# A minibinder against a bacterial glyoxalase, mutant by mutant

A loop lysine, with its long aliphatic stem and charged tip, was the landmark of this site on a bacterial glyoxalase. The rest of the site combined a hydrophobic patch, shared between a helix and a strand, with several acidic side chains. A 64-residue minibinder faced it with a four-stranded sheet. All structures and binding effects here were computed rather than measured.

Target sequence: MNFEKLVPNIFYVDITDGLIMFVDCLGFTIGHDEIKSDQPFCVLEKDGLRINLFENEALAKEHSPEFRLVTKNIKEVYRKVSKSYPEFLHPNLKEITLRSWGAKEFALKDKQLGIIIQHW

Starting binder: GYTIELIRKSGNRHLYEVTDAEGNTAIVYIFYNKDLTRAERFLVAAKSPELIRSFLRFVRRLLQ

A model of the two together, with the target as the first chain:
Amino acid sequence: MNFEKLVPNIFYVDITDGLIMFVDCLGFTIGHDEIKSDQPFCVLEKDGLRINLFENEALAKEHSPEFRLVTKNIKEVYRKVSKSYPEFLHPNLKEITLRSWGAKEFALKDKQLGIIIQHW
Amino acid sequence: GYTIELIRKSGNRHLYEVTDAEGNTAIVYIFYNKDLTRAERFLVAAKSPELIRSFLRFVRRLLQ
């Protein structure tokens, strides 16, 4: 049994808040876009990763996901966020921190979700 | 030329559909500053990288 890709569904009350986090801050690009649909959504892509971003208030209020983005460039990501998007630094992990299990990480947070930026 | 249709406004974030003379379309997100006097960022979704670059050039010129 094998799988090809994991593609999370992420829900925002206002999809443009998700575009700020993933496109503007994290550098994803917009692929497929169905913003005129009754259930607005777009596909975000970066480095072979794919995320489905939805505008849905009910589901956004029910779900507050947290996940990891693993990178070799954690210092570059941290520099961009701390300089240009300091409001996204998670107060509980806002500096690159070496964990006892060997990973370096810091965290992002917006109104909807948390993201741990991690380097092994 | 180009045809521009406003799809919606959400505070300082405006969404347009732009159509070129050949009938190609793009979805264009424009992020304005707080006072709505200056566009600070543009995001474009279109069928191909070549179309994205073409529509970005148009939008940048329009808002200069």

Each mutant was built on and compared with the parent sequence, meaning the best design up to that point.

## 1. A45->L

The A45->L mutant looked like neither a better nor a worse predicted binder than the parent sequence, so alanine stayed. On strand 4, alanine had lain against target I30 and D33; leucine reached target L19, V23 and I30 in a shifted pose. Binder R8 traded its salt bridge to target E55 for hydrogen bonds to the target's loop backbone, so gains and losses may have cancelled.

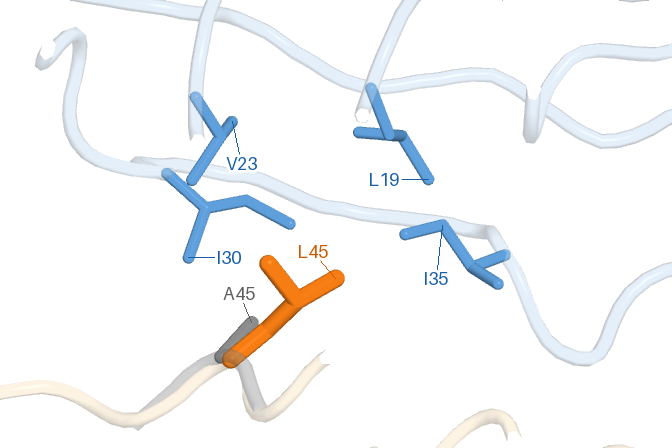
A45->L near target L19, V23, I30 and I35, with the old binder laid onto the new pose, the old side chain gray, the new one orange and target residues blue. Dashes in these pictures mark polar contacts in a single prediction; the description keeps to bonds found in a majority of the models.

## 2. I27->Y

With I27->Y, recognition of the target was predicted to improve greatly, and this mutant became the parent sequence. The strand 3 isoleucine had touched target D33 and I35. Tyrosine kept both, extended to target I30 and K36, and hydrogen-bonded to D33. A ring tipped with a hydroxyl probably suited this partly greasy, partly charged surface. The pose also shifted, taking binder R8 from target E55 to the backbone of target I35 and K36.

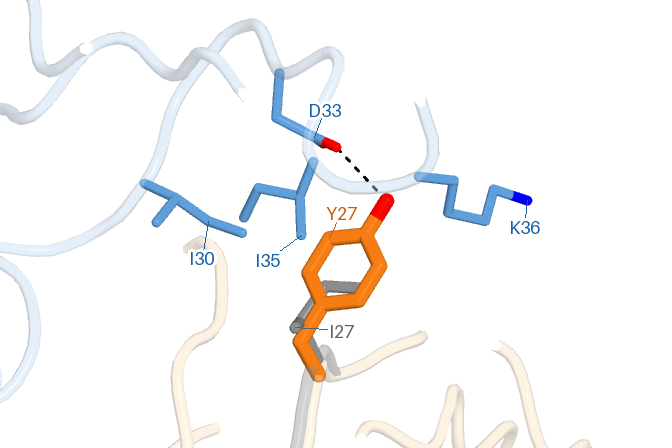
I27->Y with target I30, D33, I35 and K36, the old binder laid onto the new pose.

## 3. E17->Y + F42->W

In the calculations, E17->Y + F42->W appeared to compromise binding, and the pair was dropped. On strand 2, tyrosine still leaned on target K36 but gave up the glutamate's salt bridge to it. On strand 4, either aromatic residue only grazed target D24. The lost charge pair seemed the likelier cause, though neither substitution was tested alone.

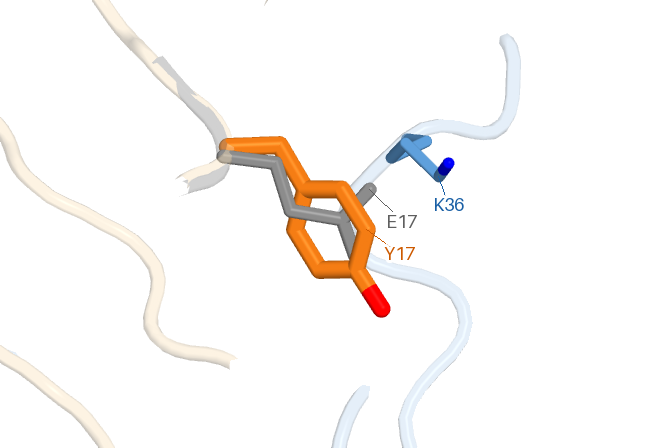
E17->Y beside target K36.

## 4. N12->R

When N12->R was tried, modelled binding held steady, and the parent sequence was retained. Neither side chain made lasting contact from this binder loop, so the added charge presumably had no partner.

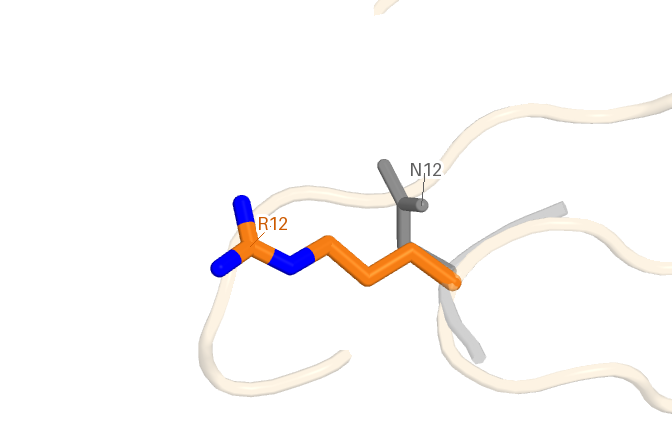
N12->R, with no target residue near enough to draw.

## 5. A45->W

Between A45->W and the parent sequence, the predicted advantage lay heavily with the parent, which was kept. Alanine had rested on target I30. Tryptophan added target D33 and I35 and hydrogen-bonded to D33, but the pose moved, and binder Y27 lost its own bond to D33 and its contact with I30. The indole apparently competed for surface the tyrosine already used.

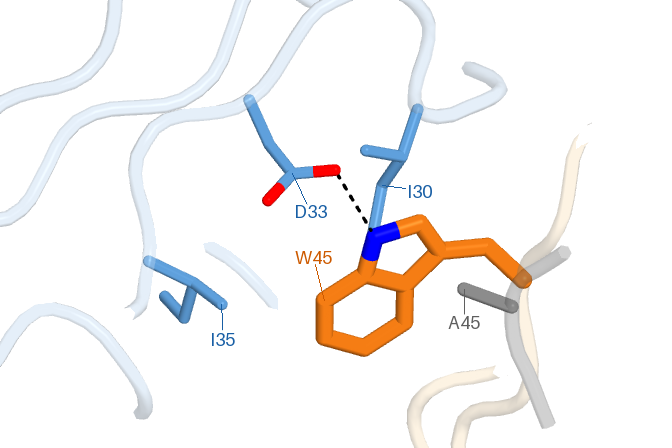
A45->W with target I30, D33 and I35, the old binder laid onto the new pose.

## 6. A46->I

The A46->I mutant looked like a far worse binder in the model and was discarded. In the loop after strand 4, alanine had made a main-chain hydrogen bond to the backbone of target I30. The mutant could not be placed reliably, leaving no new contacts to read. A bulky, beta-branched residue may have kept the backbones apart.

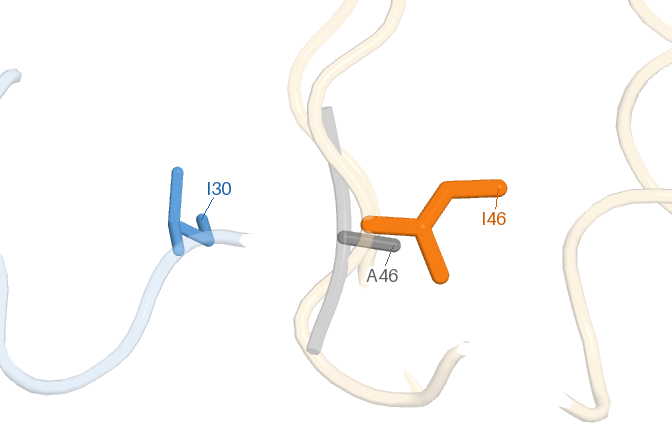
A46->I near target I30, the mutant laid onto the earlier design's pose.

## 7. Y27->S + S48->N

With Y27->S + S48->N, recognition was expected to deteriorate sharply, and neither substitution went forward. No dependable complex emerged. Serine was presumably too short to replace tyrosine across target I30, D33, I35 and K36, whereas binder S48, in a loop, had only brushed target T29. That made position 27 the main suspect without clearing the asparagine.

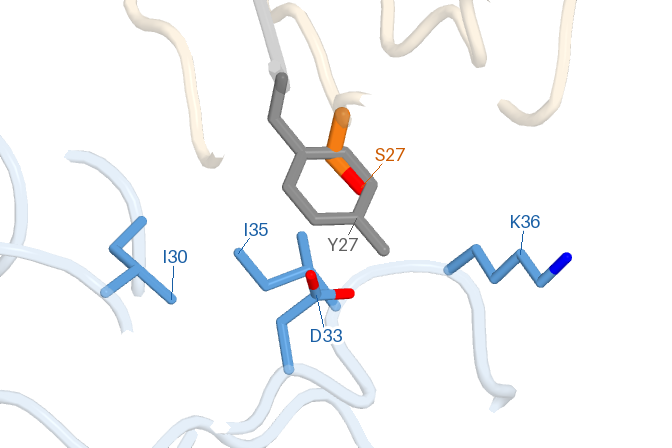
Y27->S with target I30, D33, I35 and K36.

## 8. S10->R

By computation, S10->R appeared to boost binding, and it joined the parent sequence. The strand 1 serine had held no stable contact in the parent, while arginine formed salt bridges with target D14 and E55. Its length and positive charge plausibly matched this acidic part of the site.

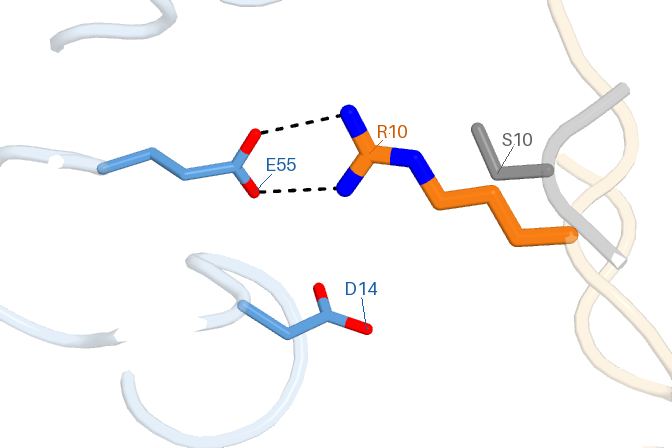
S10->R with target D14 and E55.

## 9. F42->E

On trying F42->E, predicted binding dropped steeply, so phenylalanine remained. It had merely skimmed target D24, and the mutant had no trustworthy placement, so the contacts did not explain the loss. Perhaps this strand 4 ring supported the binder's own fold in a way a carboxylate could not.

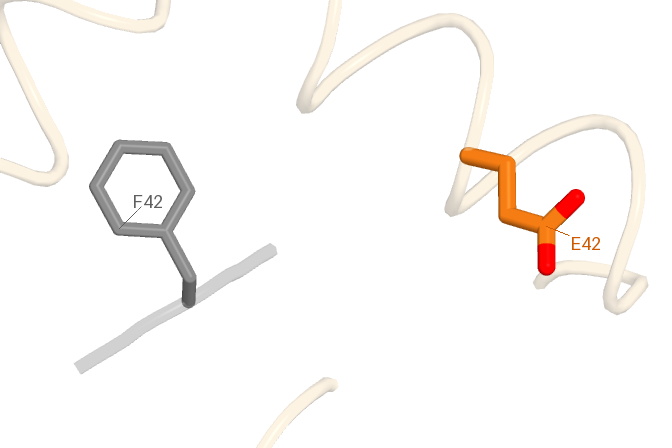
F42->E, the mutant laid onto the earlier design's pose, with no target residue near enough to draw.

## 10. R41->F + A46->I

Set against R41->F + A46->I, the parent sequence held a large predicted advantage and stayed. On strand 4, binder R41 had bonded to the backbone of target S84, lain against Y85 and paired with E87. Phenylalanine could not supply those polar interactions, and the mutant's binding mode was uncertain. However, A46->I alone had already fared very poorly, so the effect of R41->F could not be judged.

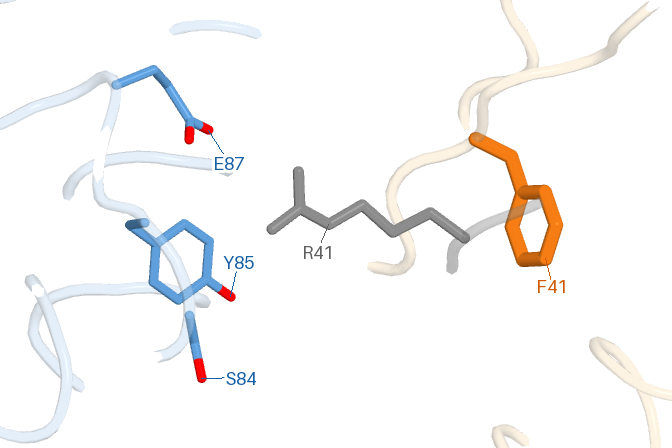
R41->F with target S84, Y85 and E87.

## 11. R41->N + L56->R

The R41->N + L56->R mutant looked like a better predicted binder, and both substitutions were carried forward. Asparagine let go of target S84, Y85 and E87. On the binder's helix, where leucine had made no persistent contact, R56 formed a salt bridge with target D24. That pair may have outweighed the losses, although the credit could not be divided between the substitutions.

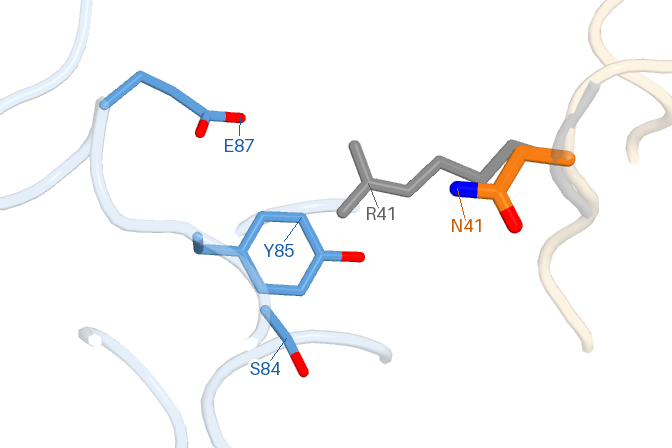
R41->N with target S84, Y85 and E87.

## 12. A45->R

With A45->R, recognition was predicted to deteriorate severely, and alanine was kept. Its methyl group had sat against target I30, whereas arginine yielded no credible complex. A long, charged side chain was probably hard to accommodate beside the hydrophobic patch, even with target D33 nearby.

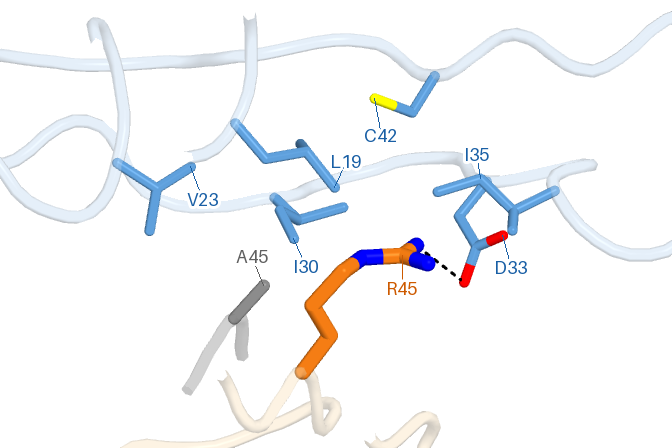
A45->R with target L19, V23, I30, D33, I35 and C42.

## 13. R8->E

According to the model, R8->E appeared to weaken binding, and it was set aside. From strand 1, arginine had hydrogen-bonded to the backbone of target I35, K36 and S37 while lying along K36. Glutamate made no lasting contact, and binder E17 also lost its packing against K36. The likely reason was that arginine could donate hydrogen bonds to backbone carbonyls and a carboxylate could not.

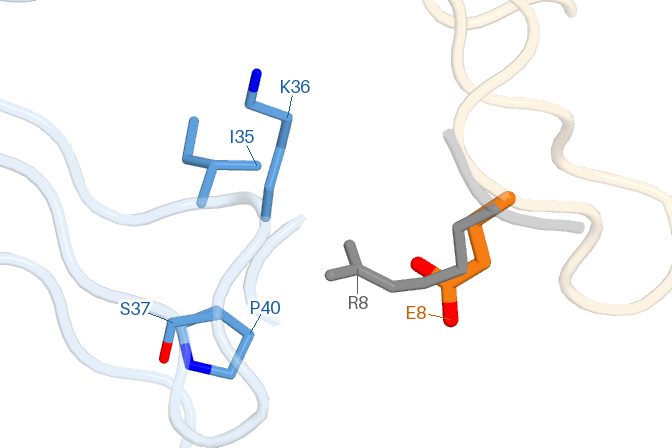
R8->E with target I35, K36, S37 and P40.

## 14. I4->V

When I4->V was tried, computed binding stayed about level, and the parent sequence stood. Neither residue engaged the target from this strand 1 position. Binder E17 lost its packing against target K36 here too, at no evident cost.

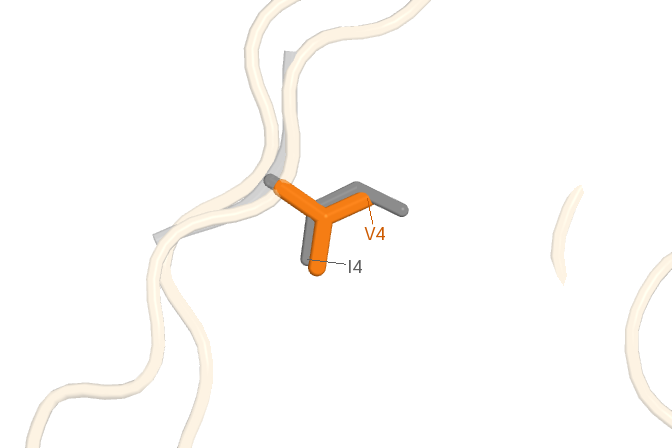
I4->V, with no target residue near enough to draw.

## 15. A45->L + R57->E

For A45->L + R57->E against the parent sequence, the prediction strongly favored keeping the parent. Leucine added target L19, V23 and I35 to alanine's contact with I30, while binder R8 and E17 stopped leaning on target K36. Helix position 57 had no stable target contact either way. Leucine had been neutral in the starting binder, so the charge reversal, or a poorer fit for leucine alongside the later substitutions, could have been responsible.

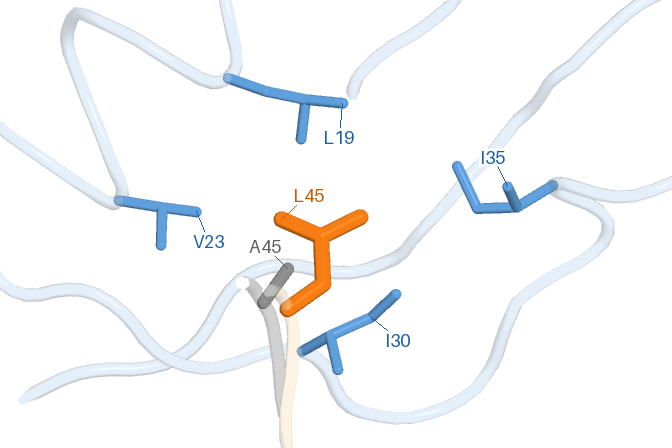
A45->L with target L19, V23, I30 and I35.

## 16. R13->E + Y29->A

The R13->E + Y29->A mutant looked like a worse binder by prediction and was not retained. On strand 2, arginine had paired with target D14 and D17; glutamate hydrogen-bonded to target T16 but brought a like charge close to D14. On strand 3, tyrosine had covered target T16 and L19, whereas alanine scarcely reached T16. Repulsion and lost packing were both plausible causes, and they were not separated.

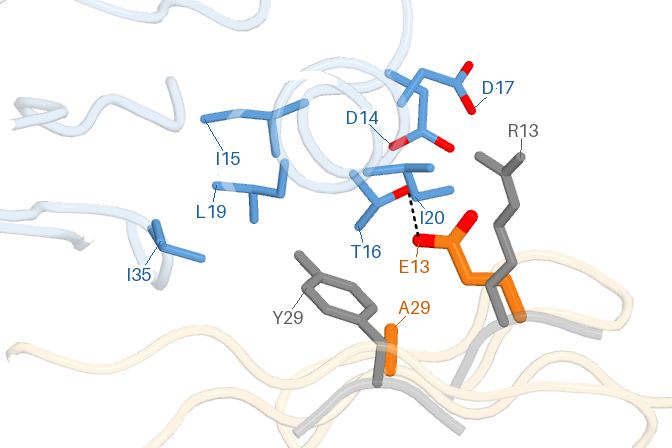
R13->E + Y29->A with target residues including D14, T16, D17 and L19.

## 17. I7->W

With I7->W, recognition was expected to worsen greatly, and isoleucine stayed. Both side chains met target K36 from strand 1. In the mutant, however, binder R8 lost its packing against K36 and its bonds to the backbone of target I35 and K36, pairing with target E55 instead. The larger ring may have displaced it, and a new salt bridge from binder E5 to target K36 evidently did not compensate.

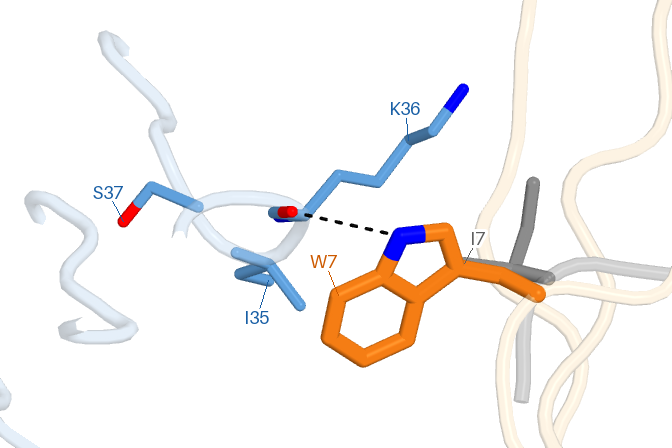
I7->W with target I35, K36 and S37.

## The best design and what this target favored

The best design was mutant 11, which carried S10->R + I27->Y + R41->N + L56->R. It was predicted to bind far better than the starting binder, with a confidently modelled interface.

Final binder: GYTIELIRKRGNRHLYEVTDAEGNTAYVYIFYNKDLTRAENFLVAAKSPELIRSFRRFVRRLLQ

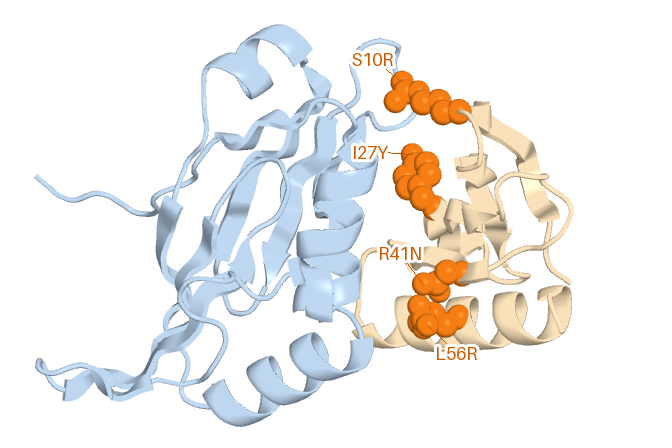
The whole final complex, with the target pale blue, the binder pale orange and side chains that differ from the start as orange spheres.

The predictions favored a tyrosine at binder position 27, spanning target I30, I35 and K36 and bonding to D33. Binder Y29, F31 and L43 supplied aromatic and aliphatic cover for the target helix around T16, L19 and I20, though none was tested alone. At the target's K36 loop, the preferred arrangement was binder R8 donating hydrogen bonds to the backbone, with I7 and the acidic E17 against the lysine. Arginines at binder positions 10, 13 and 56 complemented target D14, D17, D24 and E55.

The models also favored small residues at binder positions 45 and 46, where the chain met target I30, and retaining F42 despite its marginal contact. They argued against tryptophan at 7, tryptophan or arginine at 45, isoleucine at 46, and glutamate at 8 or 42. Glutamate at 13 or 57 was also suspect, though tested only in paired substitutions.